Scientist: Which surface of the target does the binder cover?

Colleague: The target is a DUF2185 domain-containing protein from Pseudomonadota, and the binder, a nanobody, covers a patch of strands edged by loops and short helical segments. The patch includes both hydrophobic and acidic side chains. All structures and binding outcomes here are model predictions, with no assay behind them.

Scientist: The target sequence is MSHSNAFEESAWPFDAAINAASFTTKYVLDGSLPILEVYHDHDGDWQFMCGTTNASADAKVVCLGCMIDCDPTLVQLADLPEGWLAHRESPAQPWARESYEDSDAANEA

The starting nanobody is QVQLQESGGGLVQPGGSLRLSCAASGDDVRFFSVGWYRQAPGHQRELVAVKIGAVMVSYTESVKGRFTISRDNARKMVYLQMNSLKPEDTAVYYCNAGSLRLIGDEFVEYSYWGQGTQVTVSS

Numbering runs sequentially along each chain, without an antibody numbering scheme. How would you characterise the impact of F107I, in the nanobody's CDR3, on the bound state?

Colleague: The bound state is predicted to be greatly destabilised. Binder F107 rests against the target's strand residues A21, V61, V62 and C63. With isoleucine there is no reliably placed complex, so the new contacts are unknown. Presumably a smaller, branched side chain cannot replace the broad ring. The starting design remains the running best.

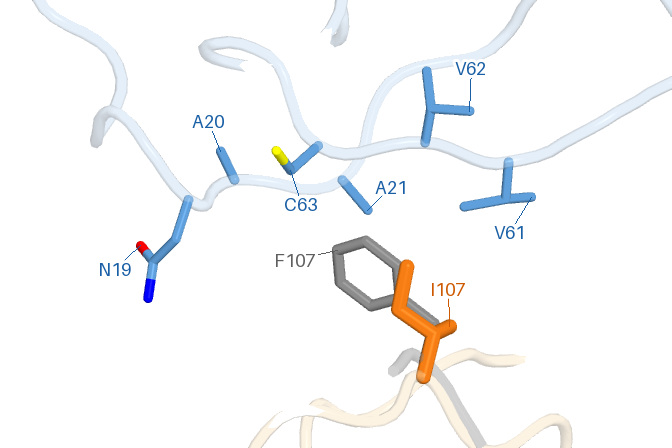
F107I near target A21, V61, V62 and C63, with the old side chain gray, the new one orange and target residues blue. Throughout, dashed lines are the polar contacts of just the one model drawn; the text counts only contacts that most of the models share.

Scientist: Would you expect G53L, in CDR2, to destabilise the complex?

Colleague: No, predicted stability stays about the same. Binder G53 only grazes target F23 and Q47, whereas leucine lies against both and against D45. Meanwhile target F23 gains contact with binder L100 and loses it with binder M56, so the gains and losses may cancel. The substitution is not kept.

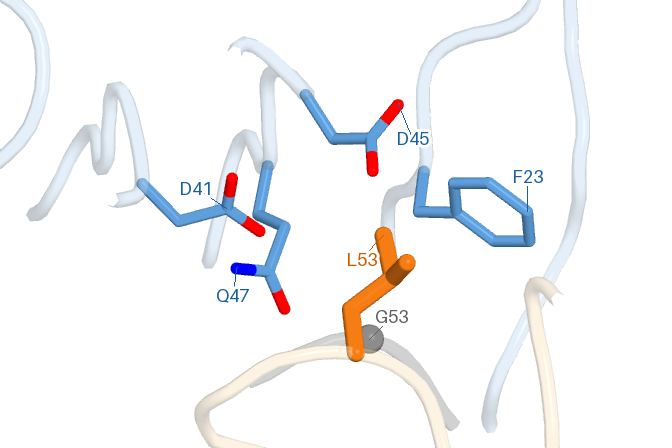
G53L beside target F23, D41, D45 and Q47.

Scientist: Evaluate R30T, in CDR1: better binder, worse binder, or equivalent?

Colleague: A worse binder, by prediction. Binder R30 forms a salt bridge with target D45 and a hydrogen bond to the backbone of target D43. Threonine, short and uncharged, keeps no lasting contact, which suggests that this acidic edge favors a long, positive side chain. Arginine stays.

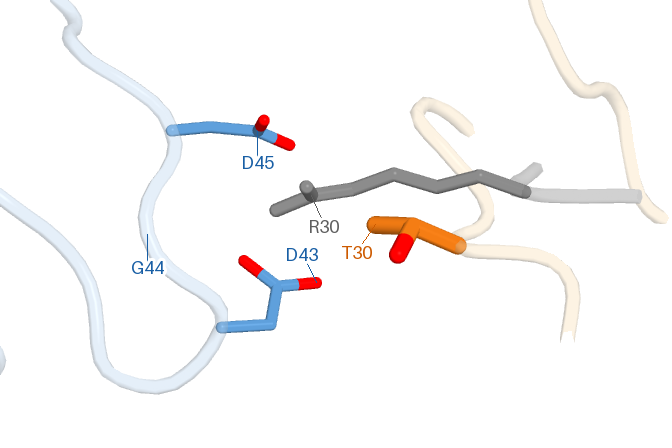
R30T beside target D43, G44 and D45.

Scientist: Is V55I, in CDR2, deleterious to binding?

Colleague: No, it is predicted to be neutral. Valine and isoleucine both sit against target Y39 and M49. The extra methyl group seems to fit without finding a new partner, and the running best is unchanged.

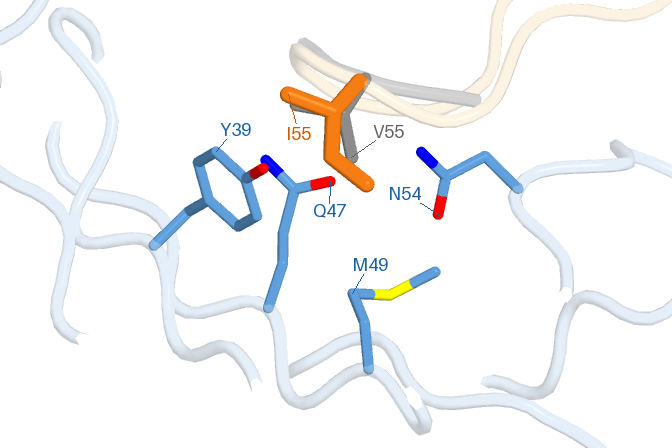
V55I among target Y39, Q47, M49 and N54.

Scientist: Does V50Q, in CDR2, help or hurt?

Colleague: It helps predicted binding. Binder V50 hardly reaches target S56, in a helical segment. Glutamine touches that serine and hydrogen bonds to it, so a longer side chain with a polar tip appears to suit the spot. This design becomes the running best.

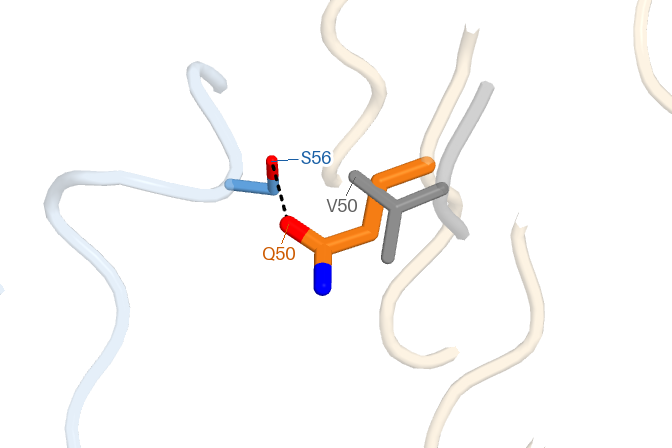
V50Q next to target S56.

Scientist: How does R30K/A54K, spanning CDR1 and CDR2, change affinity for the target?

Colleague: It raises the predicted affinity. Binder K30 keeps the salt bridge to target D45, though it loses arginine's contacts with D43. Binder A54 simply touches target D41. Lysine there keeps that contact, forms salt bridges with target D43, D102 and D104, and makes a backbone hydrogen bond to target S103. Placing a positive charge among those carboxylates is a plausible reason for the gain, but neither substitution is tested alone. Both enter the running best.

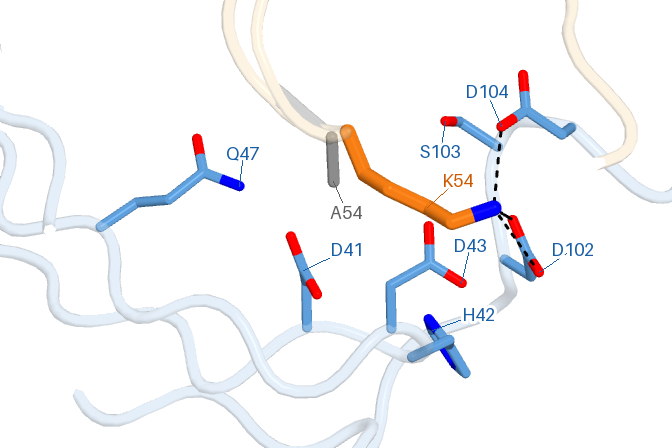
A54K among target D41, D43, D102, S103 and D104.

Scientist: What does F107Y, in CDR3, do to the bound state?

Colleague: The modelled bound state is destabilised. Tyrosine retains phenylalanine's contacts with target A21, V61, V62 and C63, and adds hydrogen bonds to the backbone of target N19, A20 and A21. The contacts therefore don't explain the loss. Perhaps those bonds fail to repay the cost of stripping water from the hydroxyl. Phenylalanine stays.

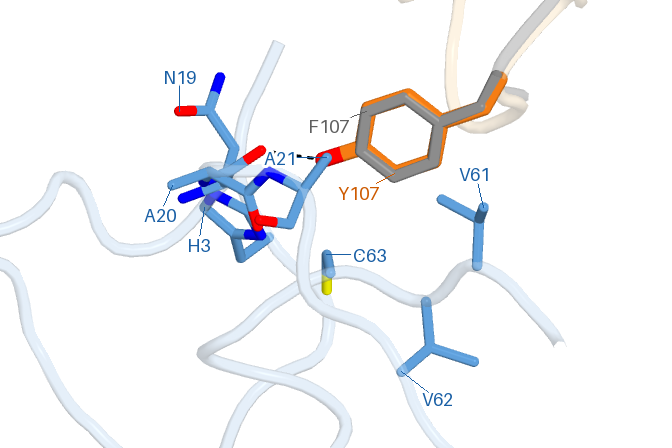
F107Y with target N19, A20, A21, V61, V62 and C63.

Scientist: Would you expect G53Q/F107E, in CDR2 and CDR3, to destabilise the complex?

Colleague: Yes, the complex is predicted to be much less stable. Where glycine made only glancing contact, binder Q53 lies against target F23 and Q47 and hydrogen bonds to D45. Binder E107, however, gives up the ring's hydrophobic contacts and merely brushes target V61. Binder R71, N73 and L102 also lose their contacts with target D104, D43 and N19, respectively. A charge on that hydrophobic patch is the likelier culprit, given the other results at binder position 107, though the two effects are not separated. Neither substitution is kept.

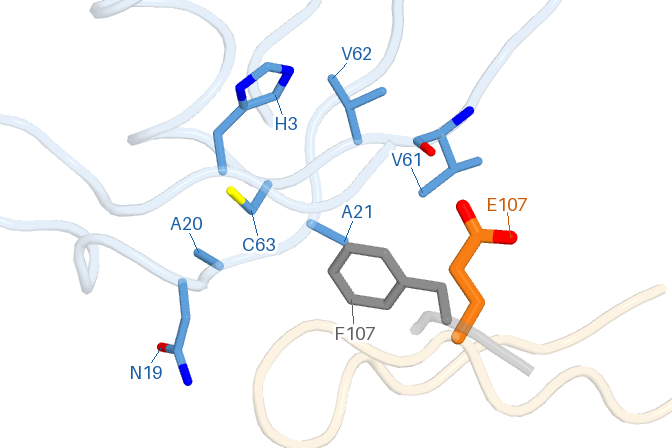
F107E near target A21, V61, V62 and C63.

Scientist: Evaluate G53L on the present running best: better, worse, or equivalent?

Colleague: The prediction is a better binder. Leucine again fills space left by glycine, against target F23, D45 and Q47. Binder V55 gains a backbone hydrogen bond to target Q47, while binder K51 and K54 lose their hydrogen bonds to target S103, and K54 loosens against target D102. This time binder M56 keeps its contact with target F23, which may be why a previously neutral substitution pays off alongside V50Q/R30K/A54K. It joins the running best.

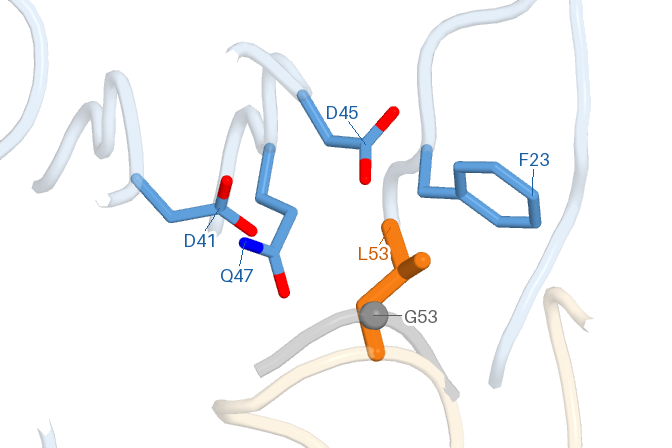
G53L with target F23, D41, D45 and Q47.

Scientist: Is D105N, in CDR3, deleterious to binding?

Colleague: No, its predicted effect is neutral. Binder D105 touches target H3, near the N-terminus, while asparagine has no persistent partner. Elsewhere, binder K51 regains its hydrogen bond to target S103. Either the changes offset each other or the H3 contact matters little. The substitution is not carried forward.

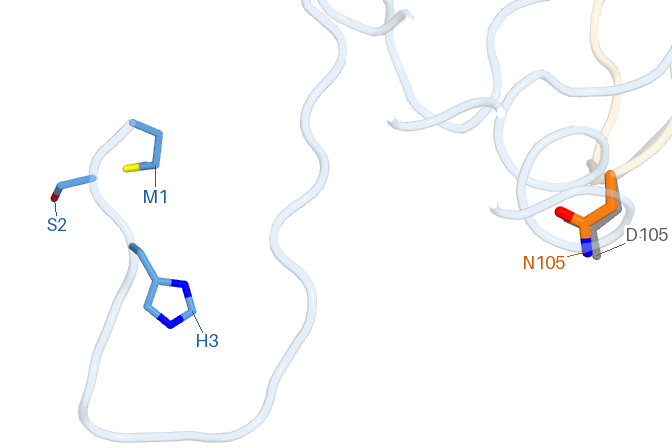
D105N near target M1, S2 and H3.

Scientist: Does S58N, in CDR2, help or hurt?

Colleague: It hurts, according to the prediction. Binder S58 hydrogen bonds to both the side chain and the backbone of target S56, whereas asparagine only skims target S56 and A57. Binder K54 regains contact with target D102, but binder V55 loses its hold on target Q47 and N54. The short hydroxyl seems to have the right reach, and the larger amide may nudge the loop out of place. Serine stays.

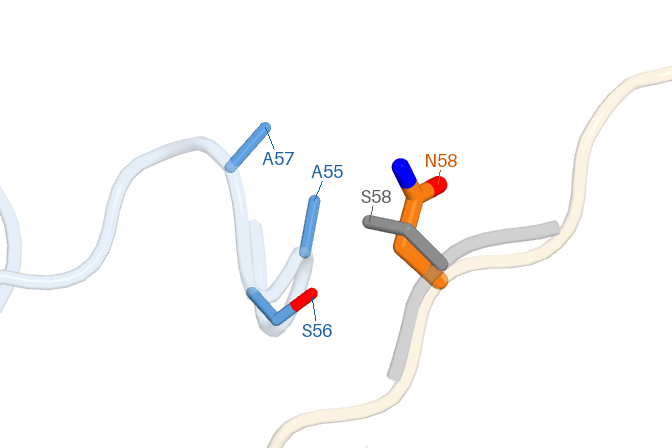
S58N beside target A55, S56 and A57.

Scientist: How does M56F, in CDR2, change affinity?

Colleague: Computed affinity goes up. Binder M56 nestles among target F23, M49, N54, S56 and A59. Phenylalanine keeps all of these and extends to target T24 and T25, so the flat ring probably fills the site more completely. Backbone hydrogen bonds also appear from binder K54, V55 and R71 to target Q47, N54 and D104, respectively, although V55 lies less snugly against N54. This design is the new running best.

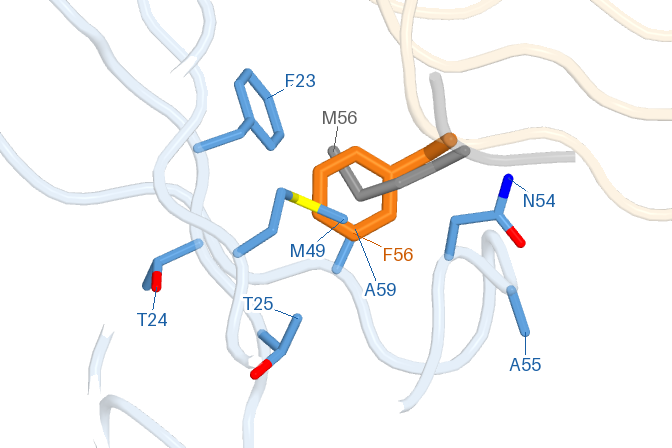
M56F among target F23, T24, T25, M49, N54 and A59.

Scientist: How would you characterise the impact of Q50Y/F56I, both in CDR2, on the bound state?

Colleague: It is predicted to be destabilised. Binder Y50 still touches target S56 but lacks glutamine's hydrogen bond. Binder I56 keeps target F23, M49, S56 and A59, but lets go of T24, T25 and N54. Binder V55 also loses target M49, and binder E106 loses a hydrogen bond to the backbone of target M1. Each substitution removes features of an earlier gain, so either could be responsible. Both are dropped.

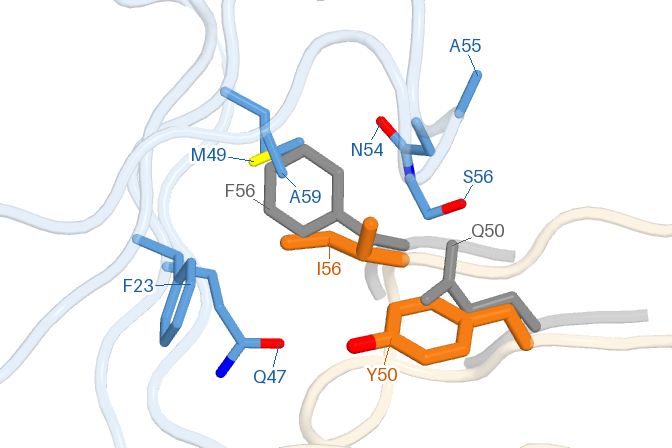
Q50Y/F56I with target F23, M49, N54, S56 and A59.

Scientist: Would you expect F32L, in CDR1, to destabilise the complex?

Colleague: Yes, the modelled complex is less stable. Both side chains touch target F23. Binder K51 gains a salt bridge to target D104, and binder E106 loses its bond to target M1. These contacts give no clear explanation, though an aromatic ring may cover target F23 better than leucine does. The running best stands.

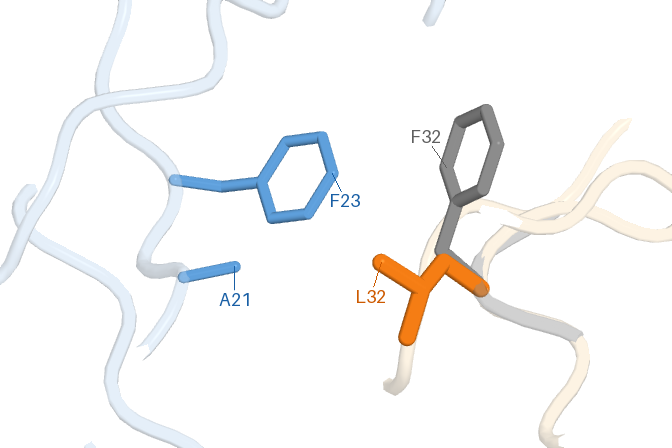
F32L beside target A21 and F23.

Scientist: Evaluate V55F, in CDR2: better, worse, or equivalent?

Colleague: It comes out as a worse binder in the model. Phenylalanine keeps valine's contacts with target Y39 and Q47 and its backbone hydrogen bonds to target Q47 and N54, but trades target M49 for Y100. Binder R71 and E106 lose their bonds to target D104 and M1. Since isoleucine was tolerated in an earlier design, the site seems to accept a little extra bulk but not a ring. Valine stays.

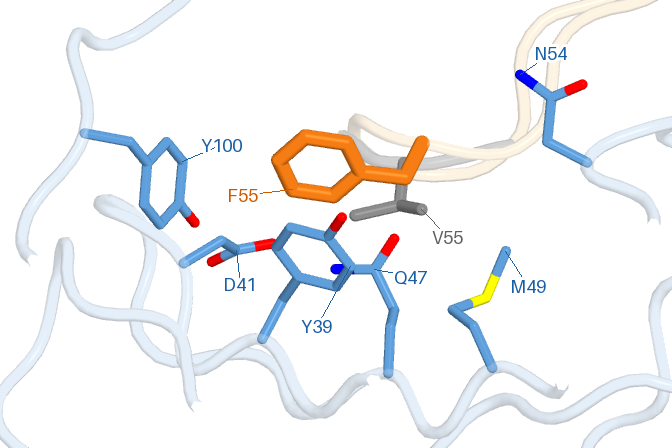
V55F among target Y39, Q47, M49, N54 and Y100.

Scientist: Is F32L/V57A, in CDR1 and CDR2, deleterious to binding?

Colleague: Yes, it is predicted to be strongly deleterious. Binder L32 still touches target F23, and binder A57 keeps valine's backbone hydrogen bond with target N54. Binder E106 again loses its bond to target M1. The drop exceeds that of F32L alone, which points to an added cost from V57A, at least in this pairing. The contacts don't account for it, but valine may help hold the binder's backbone extended. Neither substitution is kept.

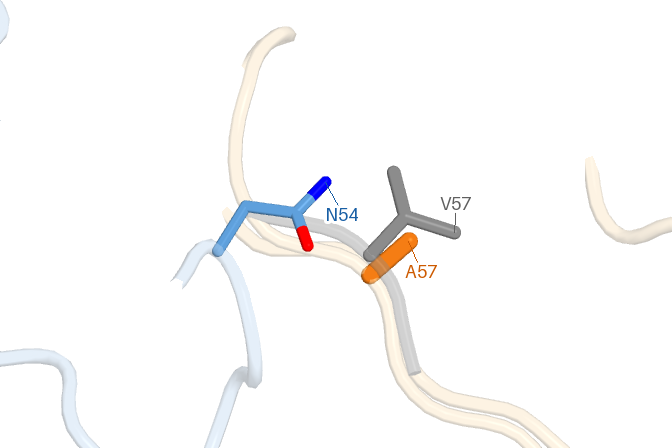
V57A next to target N54.

Scientist: Which design is best overall?

Colleague: The one carrying R30K/V50Q/G53L/A54K/M56F. It is predicted to bind far better than the starting nanobody, with a confidently modelled interface.

Its sequence is QVQLQESGGGLVQPGGSLRLSCAASGDDVKFFSVGWYRQAPGHQRELVAQKILKVFVSYTESVKGRFTISRDNARKMVYLQMNSLKPEDTAVYYCNAGSLRLIGDEFVEYSYWGQGTQVTVSS

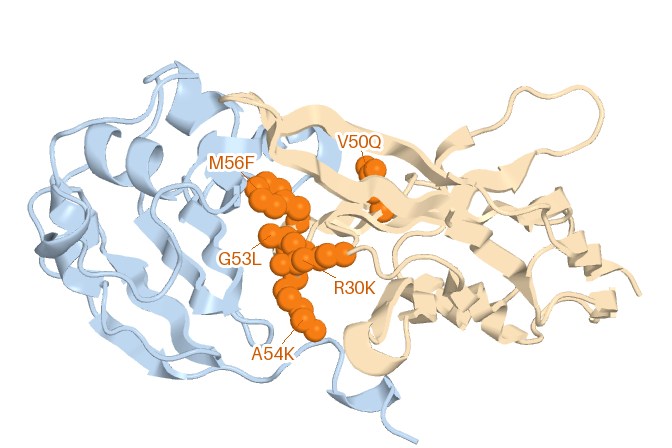
The whole final complex, with the target pale blue, the binder pale orange and the side chains that differ from the start as orange spheres.

Scientist: So what does this target want from a binder?

Colleague: The predictions favor hydrophobic cover on the strands and positive charge at the acidic edge, with CDR2 carrying much of the interface. Binder F32, I52, L53 and F56 surround target F23, though the benefit of L53 depends on the rest of the design. Binder F107 covers target A21, V61 and C63, and binder position 55 suits a compact aliphatic side chain against target Y39 and M49.

Around that core, they favor a long, basic residue at binder position 30 for target D45, and probably lysine at binder position 54 for target D43, D102 and D104. Target S56 is best served by hydrogen bonds from binder Q50 and S58, and valine is the safer choice at binder position 57.

On the binder, the predictions argue against isoleucine, tyrosine and probably a negative charge at 107, leucine at 32, a ring at 55, a larger amide at 58 and a short, neutral residue at 30.